# Editing an antibody against ribosome hibernation promotion factor

The surface of ribosome hibernation promotion factor that the starting antibody Fv covered was formed mainly by two helices and a loop leading out of the first. It was rich in charge, with acidic and basic side chains close together. The heavy chain lay mostly along the first helix and the loop, while the light chain reached the second helix.

Target sequence: MQIEISTRHGELSAAQQKYLSDKAEKLTKFGRLMAIEIAVAHEKNAWDVEILVSAEHKHDFVAREVGPTPEAATDQCLHKIENQLRRYKEKSQNHKGDVPQGGYPSRSGDQAQPGEPS

Starting Fv: VH: QVQLQESGAGLVKPSETLSLTCGVAGGSISDYHYSWIRQPPGKGLEWIGEIYPGGSTDYNPSLKSRVTISVDTSKSQFSLKLSSVTAADTAVYYCARIEFGDGFGPISVYWGQGTLVTVSS VL: DIQMTQSPSILSASVGDRVTITCRASQSIDNDLAWYQQKPGKAPTLVIYDASNLYSGVPSRFSGTESGTEFTLTISSLQPDDFATYYCQQFYDDTLTFGQGTKLEIK

Here is the predicted structure of the unmutated complex.
């Protein structure tokens, strides 16, 4: 799994790059992620951060936020990404059968089969 | 398939640093999450901390000021250092590998056999 | 931090009994919970993952269920090999908290 940070405008210190990388890595507790791409831009007095998370089976999750620091904007993005990942987990792990598997595309059958486990 | 083995000194003097390593066989060490857990004799399990595939760590808040977990990928090992130990740190220490599946959350946990560390003068 | 409260602390039962062990989380943790079995002098072994999924090689008499913040491990017909201490662990936040354990002993 690769975490890549890019800047279009402005610069990140080594400490800021480490902060962003360490925070983004915490997403790996949600399963097998293939890549995390963090795009950063500093324009006027604001930082624009976009995070793209690529999971197995070509599922992608994206968030974009603007904040007073790259750390703040990144934290907001990661919160949104975490919420998307948890919702995806709930839909893919639904064992009760009647709830649609959601709008996420599936190539491997990650959509839960309706089941009668009890 | 995966095998984890704790090693290190079984006796540590008070105020010194407890140091353990976990050897990992049966896969790349950098692809997984690893934890240290301890169990005082006759007591329950206590999570010490976790190291992420990229080297980031999370620690039990009650131990955080004394704990360091690190990885040596060239030796397929990860380690625990616990500084300023007292008799309260006497426990069996376990290393573990946590696997997360496509649906998130752990799908398996592999434990080492454990090693007793006694803190005594 | 998320606290995991197990009950009972000690459970006495006979071979053939149906037994239940409960773990309650101090907040919602979705299904991010595992159950472990630990026999004296041994490392814990995984029994249930994701609150309800039986780990490979574990007998089918073990099952896990969840309702809100309450998680239950059930053994449908207790066997001699099942006398052990059982722990839950949450994986929802960054602290990975264990319950305090339930000792299942022969009556």
């Amino acid at each position: 799994m690769q975490i890549e940070i890019s800047t279009r405008h402005g610069e990140l210190s080594a400490a800021q790059q480490k902060y962003l990388s360490d925070k983004a890595e915490k997403l790996t507790k949600f399963g097998r992620l293939m890549a995390i791409e963090i795009a950063v831009a500093h324009e006027k007095n604001a930082w624009d951060v976009e995070i793209l998370v690529s999971a197995e089976h070509k599922h992608d999750f994206v968030a974009r936020e603007v904040g007073p620091t790259p750390e703040a904007a990144t934290d907001q993005c990661l919160h949104k990404i975490e919420n998307q990942l948890r919702r995806y987990k709930e839909k893919s792990q639904n064992h009760k059968g009647d709830v649609p598997q959601g709008g996420y595309p599936s190539r491997s059958g990650d959509q839960a089969q309706p089941g009668e486990p009890s | 398939q995966v095998q984890l083995q704790e090693s290190g000194a079984g006796l540590v003097k008070p105020s010194e640093t407890l140091s353990l390593t976990c050897g990992v066989a049966g896969g790349s060490i950098s692809d997984y999450h690893y934890s240290w857990i301890r169990q005082p004799p006759g007591k329950g399990l206590e999570w010490i901390g976790e190291i992420y595939p990229g080297g980031s760590t999370d620690y039990n808040p009650s131990l955080k000021s004394r704990v360091t977990i690190s990885v040596d990928t060239s030796k397929s090992q990860f380690s625990l250092k616990l500084s300023s130990v007292t008799a309260a740190d006497t426990a069996v220490y376990y290393c573990a590998r946590i696997e997360f599946g496509d649906g998130f959350g752990p799908i398996s946990v592999y434990w080492g056999q454990g090693t007793l560390v006694t803190v005594s003068s | 931090d998320i606290q995991m409260t197990q009950s009972p602390s000690i459970l006495s039962a006979s071979v053939g009994d149906r037994v239940t062990i409960t773990c309650r989380a101090s907040q919602s943790i979705d299904n991010d919970l595992a159950w472990y079995q630990q026999k004296p002098g041994k490392a814990p072994t995984l029994v249930i993952y994701d609150a309800s999924n039986l780990y490979s090689g574990v007998p089918s008499r073990f099952s896990g269920t969840e309702s809100g913040t309450e998680f239950t491990l059930t053994i449908s017909s207790l066997q001699p090999d099942d006398f052990a201490t059982y722990y839950c662990q949450q994986f929802y936040d960054d602290t990975l908290t264990f319950g305090q354990g339930t000792k299942l002993e022969i009556k």

All structures and outcomes described here were computed by a model of the interface, and none was measured. Residues are numbered sequentially along each chain, with antibody residues marked heavy or light. Each candidate was built from, and compared with, the best design so far, called the reference.

## The first helix and the heavy-chain loops

The first candidate combined heavy H33->T with heavy F100->W, and it underperformed the starting design by a wide margin in silico. Heavy H33, in CDR-H1, had rested against target T28 and hydrogen-bonded to it, while heavy F100, in CDR-H3, had leaned on target K29. The edited antibody could not be placed reliably on the target, so its contacts were unknown and neither edit could be blamed alone.

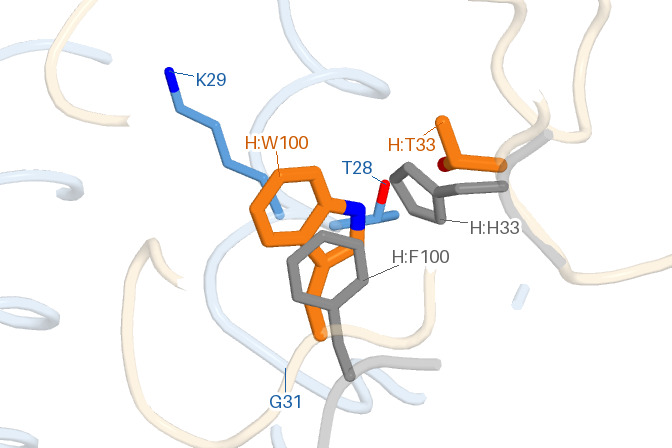
Heavy H33->T and F100->W are shown with target T28, K29 and G31, with old side chains in gray, new ones in orange and target residues in blue. Only one of the repeated predictions is pictured each time, with dashes for its possible hydrogen bonds; only those that persist from model to model count as bonds in the text.

## CDR-H3 and the second helix

Heavy G103->Q together with light D50->T left the prediction essentially unchanged. The glycine had only brushed target K89 and Q93, and the glutamine made similarly faint contact with target F30, G31 and K89. In CDR-L2, light D50 had grazed target Q93, whereas threonine found no lasting partner. Little was gained or lost, and the starting design remained the reference.

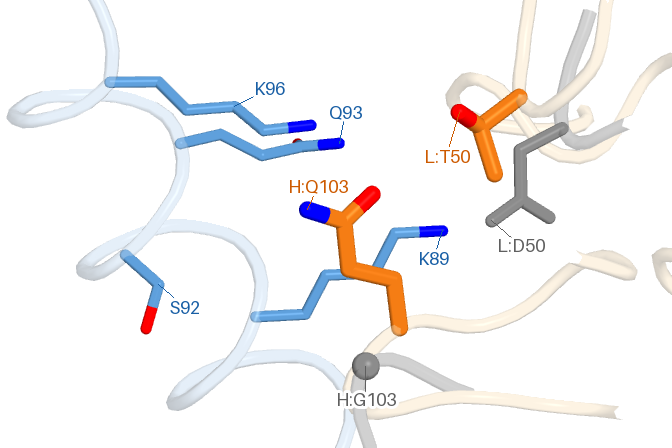
Heavy G103->Q and light D50->T appear beside target K89, S92, Q93 and K96.

Heavy G103->I, made alone, came out ahead in the prediction and became the reference. The isoleucine held no steady contact of its own, but the antibody shifted on the target and light D50 gained a salt bridge to target K89. A branched side chain restricts the backbone far more than glycine does, so the benefit may have come indirectly, through the shape of the loop.

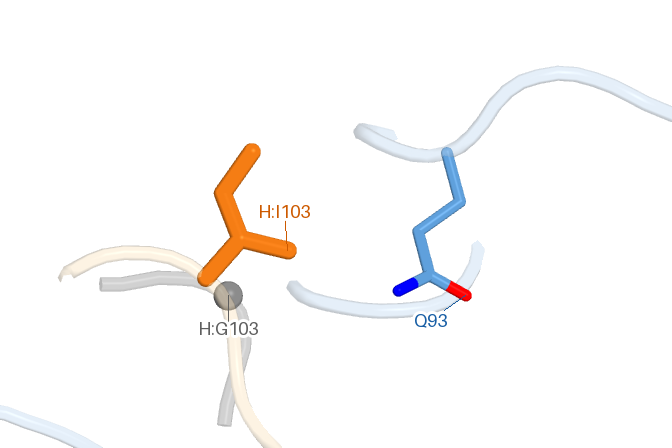
Heavy G103->I is shown with target Q93, the earlier antibody superimposed on the new pose.

## Around target E25, T28 and the adjoining loop

The pairing of heavy G54->L and heavy F100->L was predicted to strengthen binding greatly, and both edits were carried forward. In CDR-H2, heavy L54 kept the glycine's backbone hydrogen bond to target E25 and added packing against target M1, I3 and E25. Leucine suits nonpolar neighbors such as methionine and isoleucine. The pose shifted, and the heavy G55 backbone also bonded to target E25.

Heavy L100 lay against target K29 and G31 as the phenylalanine had, but lacked its backbone hydrogen bond to target R32. The added contacts pointed to heavy position 54, although this candidate could not separate the two edits.

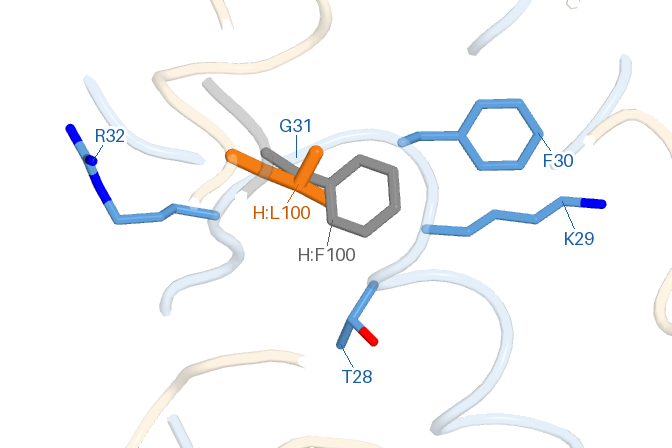
Heavy F100->L is drawn against target T28, K29, F30, G31 and R32.

With heavy H33->Q, the design ranked worse. Histidine had packed against target T28 and hydrogen-bonded to both its side chain and its backbone, whereas glutamine only skimmed target T28 and K29. Glutamine can also form hydrogen bonds, so the rigid ring probably mattered for holding polar atoms in position.

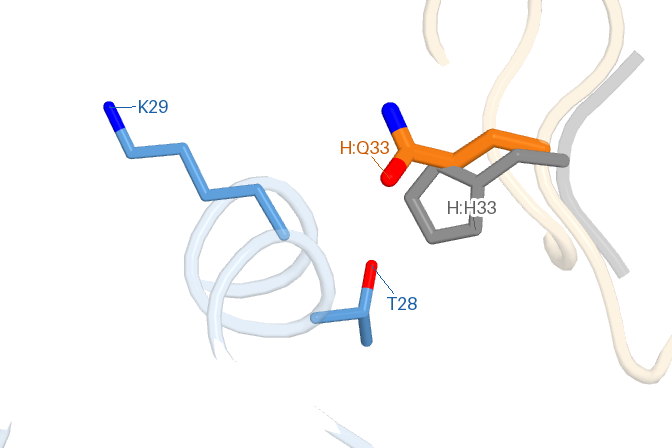
Heavy H33->Q is shown next to target T28 and K29.

A candidate carrying heavy L54->S and heavy I103->G came out far behind in the prediction. Serine hydrogen-bonded to target E25 but gave up the packing on target M1 and I3, and in the shifted pose heavy G55 and S56 lost their bonds to target E25. In the reference, heavy I103 had by now settled among target F30, G31, L33, A55, L85 and Y88, a largely nonpolar cluster. Glycine merely grazed target Y88. A new contact between light D50 and target Q93 evidently did not make up for these losses.

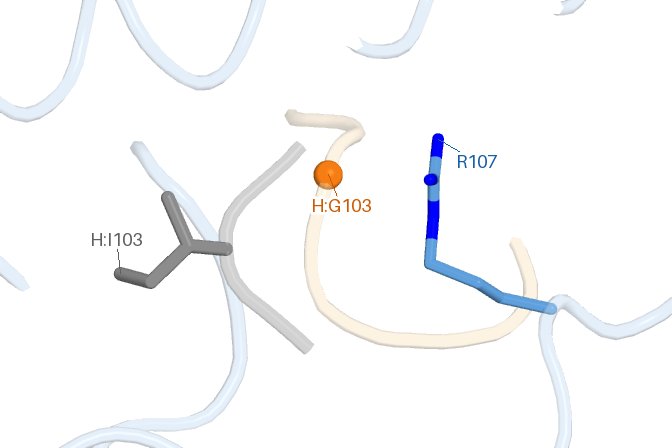
Heavy I103->G is shown with target R107, the earlier antibody overlaid on the new pose.

Heavy L54->Q was computed to be unfavorable. Glutamine preserved the backbone bond and packing at target E25, but not the contacts with target M1 and I3. Backbone hydrogen bonds from heavy G55 to target E25 and from light Y92 to target K29 also disappeared. This single edit supported the idea that leucine's nonpolar surface was useful in its own right.

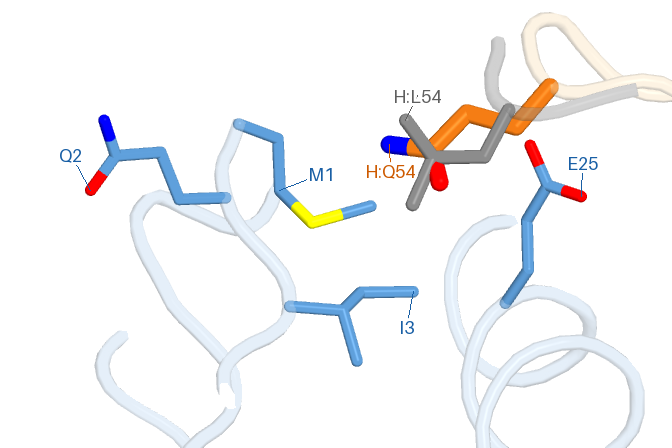
Heavy L54->Q appears with target M1, Q2, I3 and E25.

Restoring both original glycines, through heavy L54->G and heavy I103->G, was predicted to weaken binding sharply. Heavy G54 retained only the backbone bond to target E25, and heavy G103 scarcely reached target E56 and Y88. The pose moved, and heavy G55 lost its bond to target E25. As with the serine and glycine pair, stripping nonpolar packing from two separate patches was the likely cause.

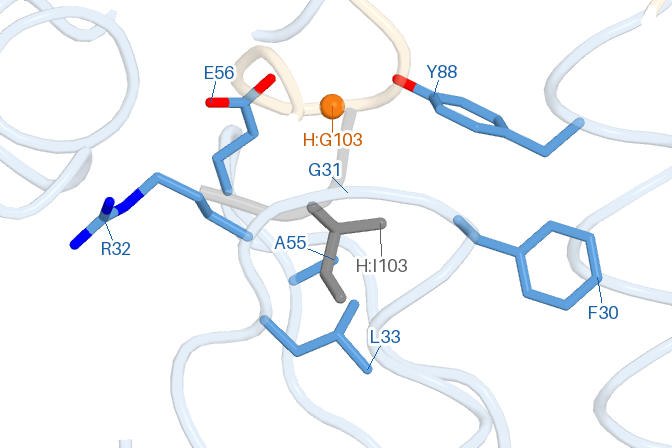
Heavy I103->G is drawn among target F30, G31, R32, L33, A55, E56 and Y88.

Heavy Y52->L, in CDR-H2, underperformed in silico. Both side chains packed against target E25 and K26, so the direct contacts did not explain the difference. Heavy G55 again lost its bond to target E25, which suggested that the aromatic ring helped to position the loop.

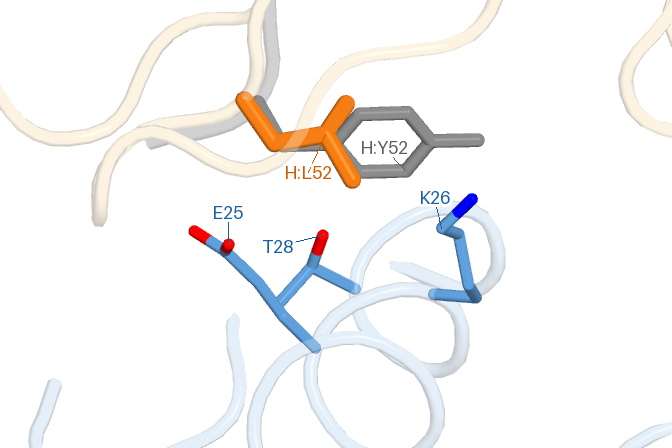
Heavy Y52->L is shown beside target E25, K26 and T28.

## CDR-L1 and the basic patch

The candidate with light D32->W ranked worse than the reference. Aspartate had formed salt bridges with target R86 and K89, while tryptophan instead lay against target K29, F30 and K89. A large ring was apparently a poor exchange for a negative charge that served two positive partners.

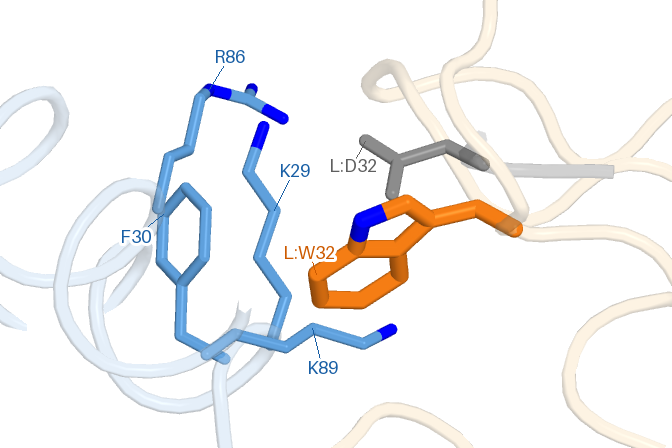
Light D32->W appears with target K29, F30, R86 and K89.

## The heavy chain from target E25 to R32

Heavy L100->N came out level in the prediction, and leucine was retained. Where leucine had packed against target K29 and G31, asparagine kept the G31 contact, hydrogen-bonded to the target T28 backbone and used its own backbone to bond to target R32. Polar contacts seemed able to replace some packing here.

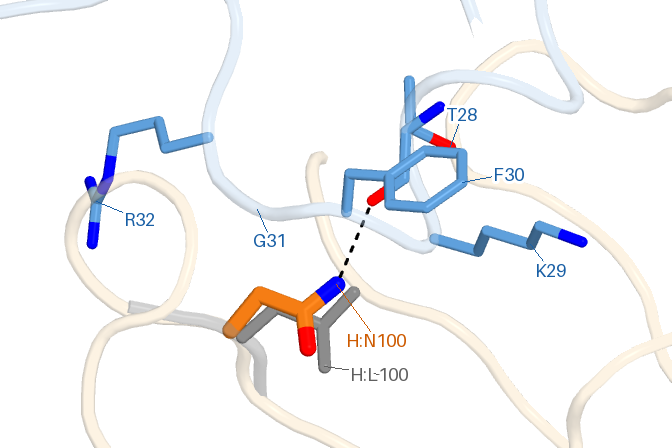
Heavy L100->N is drawn with target T28, K29, F30, G31 and R32.

Combining heavy Y52->H with heavy L100->D was computed to be strongly unfavorable. Histidine still rested on target E25 and K26, but aspartate lost the leucine's contacts and made no stable ones of its own. As the pose shifted, heavy G101 lost a backbone bond to target R32, heavy I103 gained one to target F30, and heavy F104 exchanged target K89 for A55. The cost of shielding an unpaired charge from water may have contributed, but so may the loss of the tyrosine.

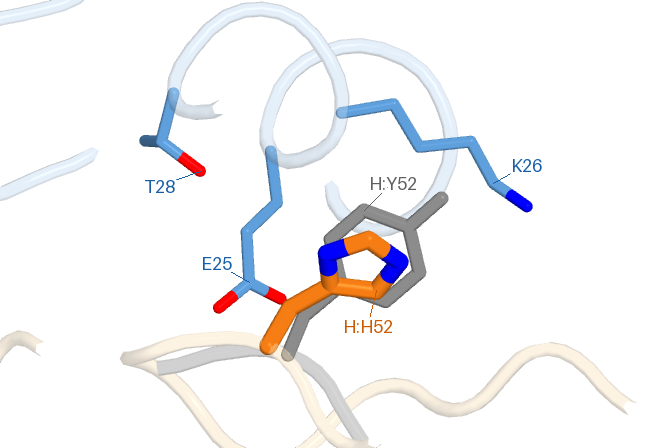
Heavy Y52->H is shown against target E25, K26 and T28.

Heavy P106->D outperformed the reference in silico and replaced it. The CDR-H3 proline had made no lasting contact, and aspartate only just reached target R32, so most of the change lay elsewhere. In the new pose, heavy P53 packed against target T28, heavy D102 met target G31, and heavy I103 formed a backbone-to-backbone hydrogen bond with target F30. Heavy D58 lost its packing on target K26, as did heavy L100 on target K29 and G31. Removing proline's constraint may have let the loop resettle, perhaps helped by attraction to the arginine.

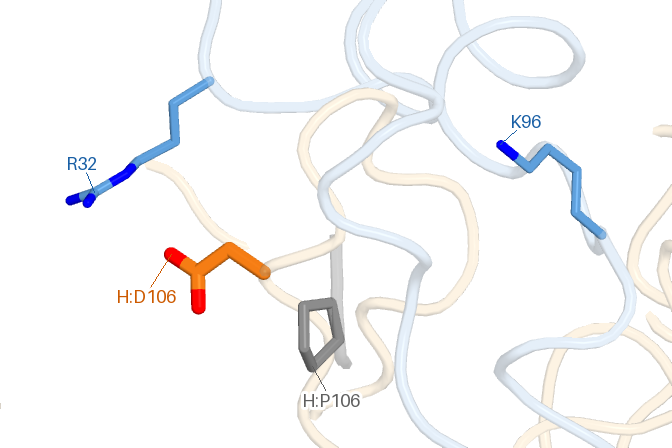
Heavy P106->D appears with target R32 and K96.

## The light-chain loops and neighboring CDR-H3

Light D94->E, in CDR-L3, made no appreciable difference to the ranking and was not kept. The aspartate's salt bridge to target K29 gave way to glutamate packing against target K26. Meanwhile the pose shifted and heavy D31 gained a salt bridge to target R32, which may have balanced the loss.

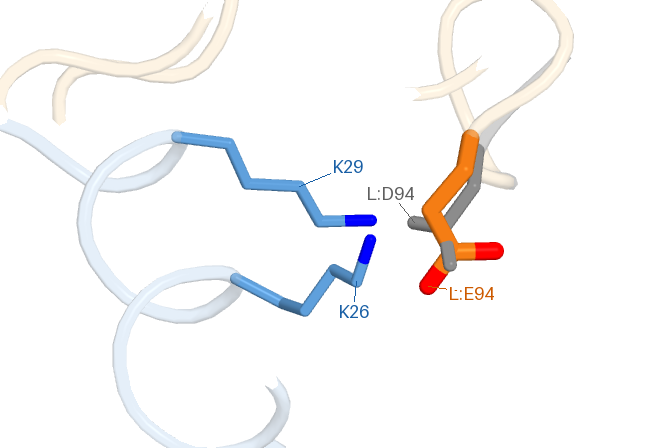
Light D94->E is drawn beside target K26 and K29.

The prediction was also about even for light D30->H, so the reference stood. Aspartate had sat near the like charge of target E90, and histidine made only glancing contact with target R86 and E90. Relieving that apparent repulsion brought no clear benefit, possibly because water already screened it.

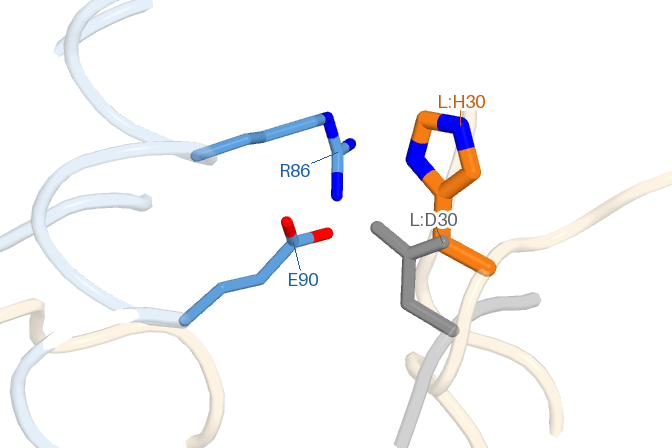
Light D30->H is shown with target R86 and E90.

Heavy I103->G with light F91->L was predicted to weaken binding. Isoleucine had bonded to the target F30 backbone and nestled against target F30, F61, L85, Y88 and K89, whereas glycine only brushed F30 and Y88. The light-chain edit removed just a faint contact with target K89. In the altered pose, heavy F104 moved onto target G31 and R32, while heavy P53 and D102 lost their packing. Losing the isoleucine was the likelier cause, though the pairing left this unproven.

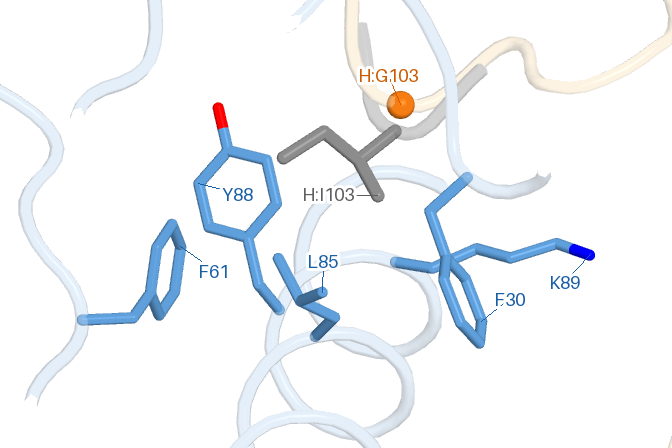
Heavy I103->G appears among target F30, F61, L85, Y88 and K89.

## The whole interface

The best design overall carried heavy G54->L, F100->L, G103->I and P106->D, with the light chain unchanged. It ranked far better than the start, and its interface was predicted with confidence.

Final Fv: VH: QVQLQESGAGLVKPSETLSLTCGVAGGSISDYHYSWIRQPPGKGLEWIGEIYPLGSTDYNPSLKSRVTISVDTSKSQFSLKLSSVTAADTAVYYCARIELGDIFGDISVYWGQGTLVTVSS VL: DIQMTQSPSILSASVGDRVTITCRASQSIDNDLAWYQQKPGKAPTLVIYDASNLYSGVPSRFSGTESGTEFTLTISSLQPDDFATYYCQQFYDDTLTFGQGTKLEIK

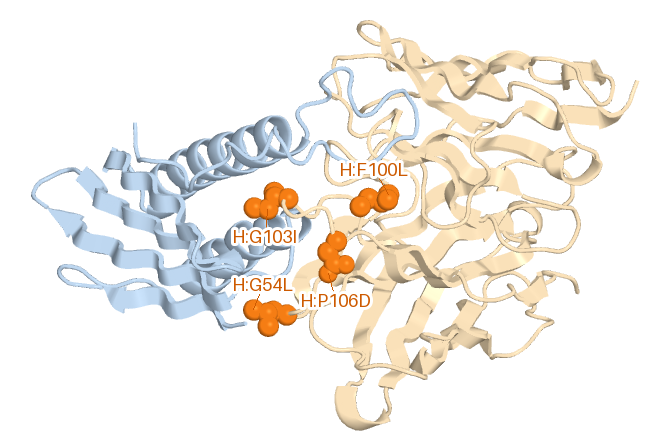
The final complex is shown with the target in pale blue, the antibody in pale orange and the side chains that differ from the start as orange spheres.

Against this target, the predictions favored two nonpolar anchors: a leucine at heavy 54 covering target M1 and I3, and an isoleucine at heavy 103 seated among target F30, F61, L85 and Y88. Around them, they favored the hydrogen-bonding ring of heavy H33 on target T28, the aromatic heavy Y52 beside the CDR-H2 bonds to target E25, and the acidic light D32 facing target R86 and K89. Aspartate was preferred to proline at heavy 106, probably for its effect on the loop.

There was more latitude at heavy 100, which accepted asparagine, and at light 30 and 94, which accepted histidine and glutamate respectively. The predictions argued against shrinking the anchors to glycine, making heavy 54 polar, replacing the rings at heavy 33 and 52, or trading the salt bridges of light D32 for bulk. Tryptophan and aspartate at heavy 100 also looked risky, although each was seen only alongside another edit.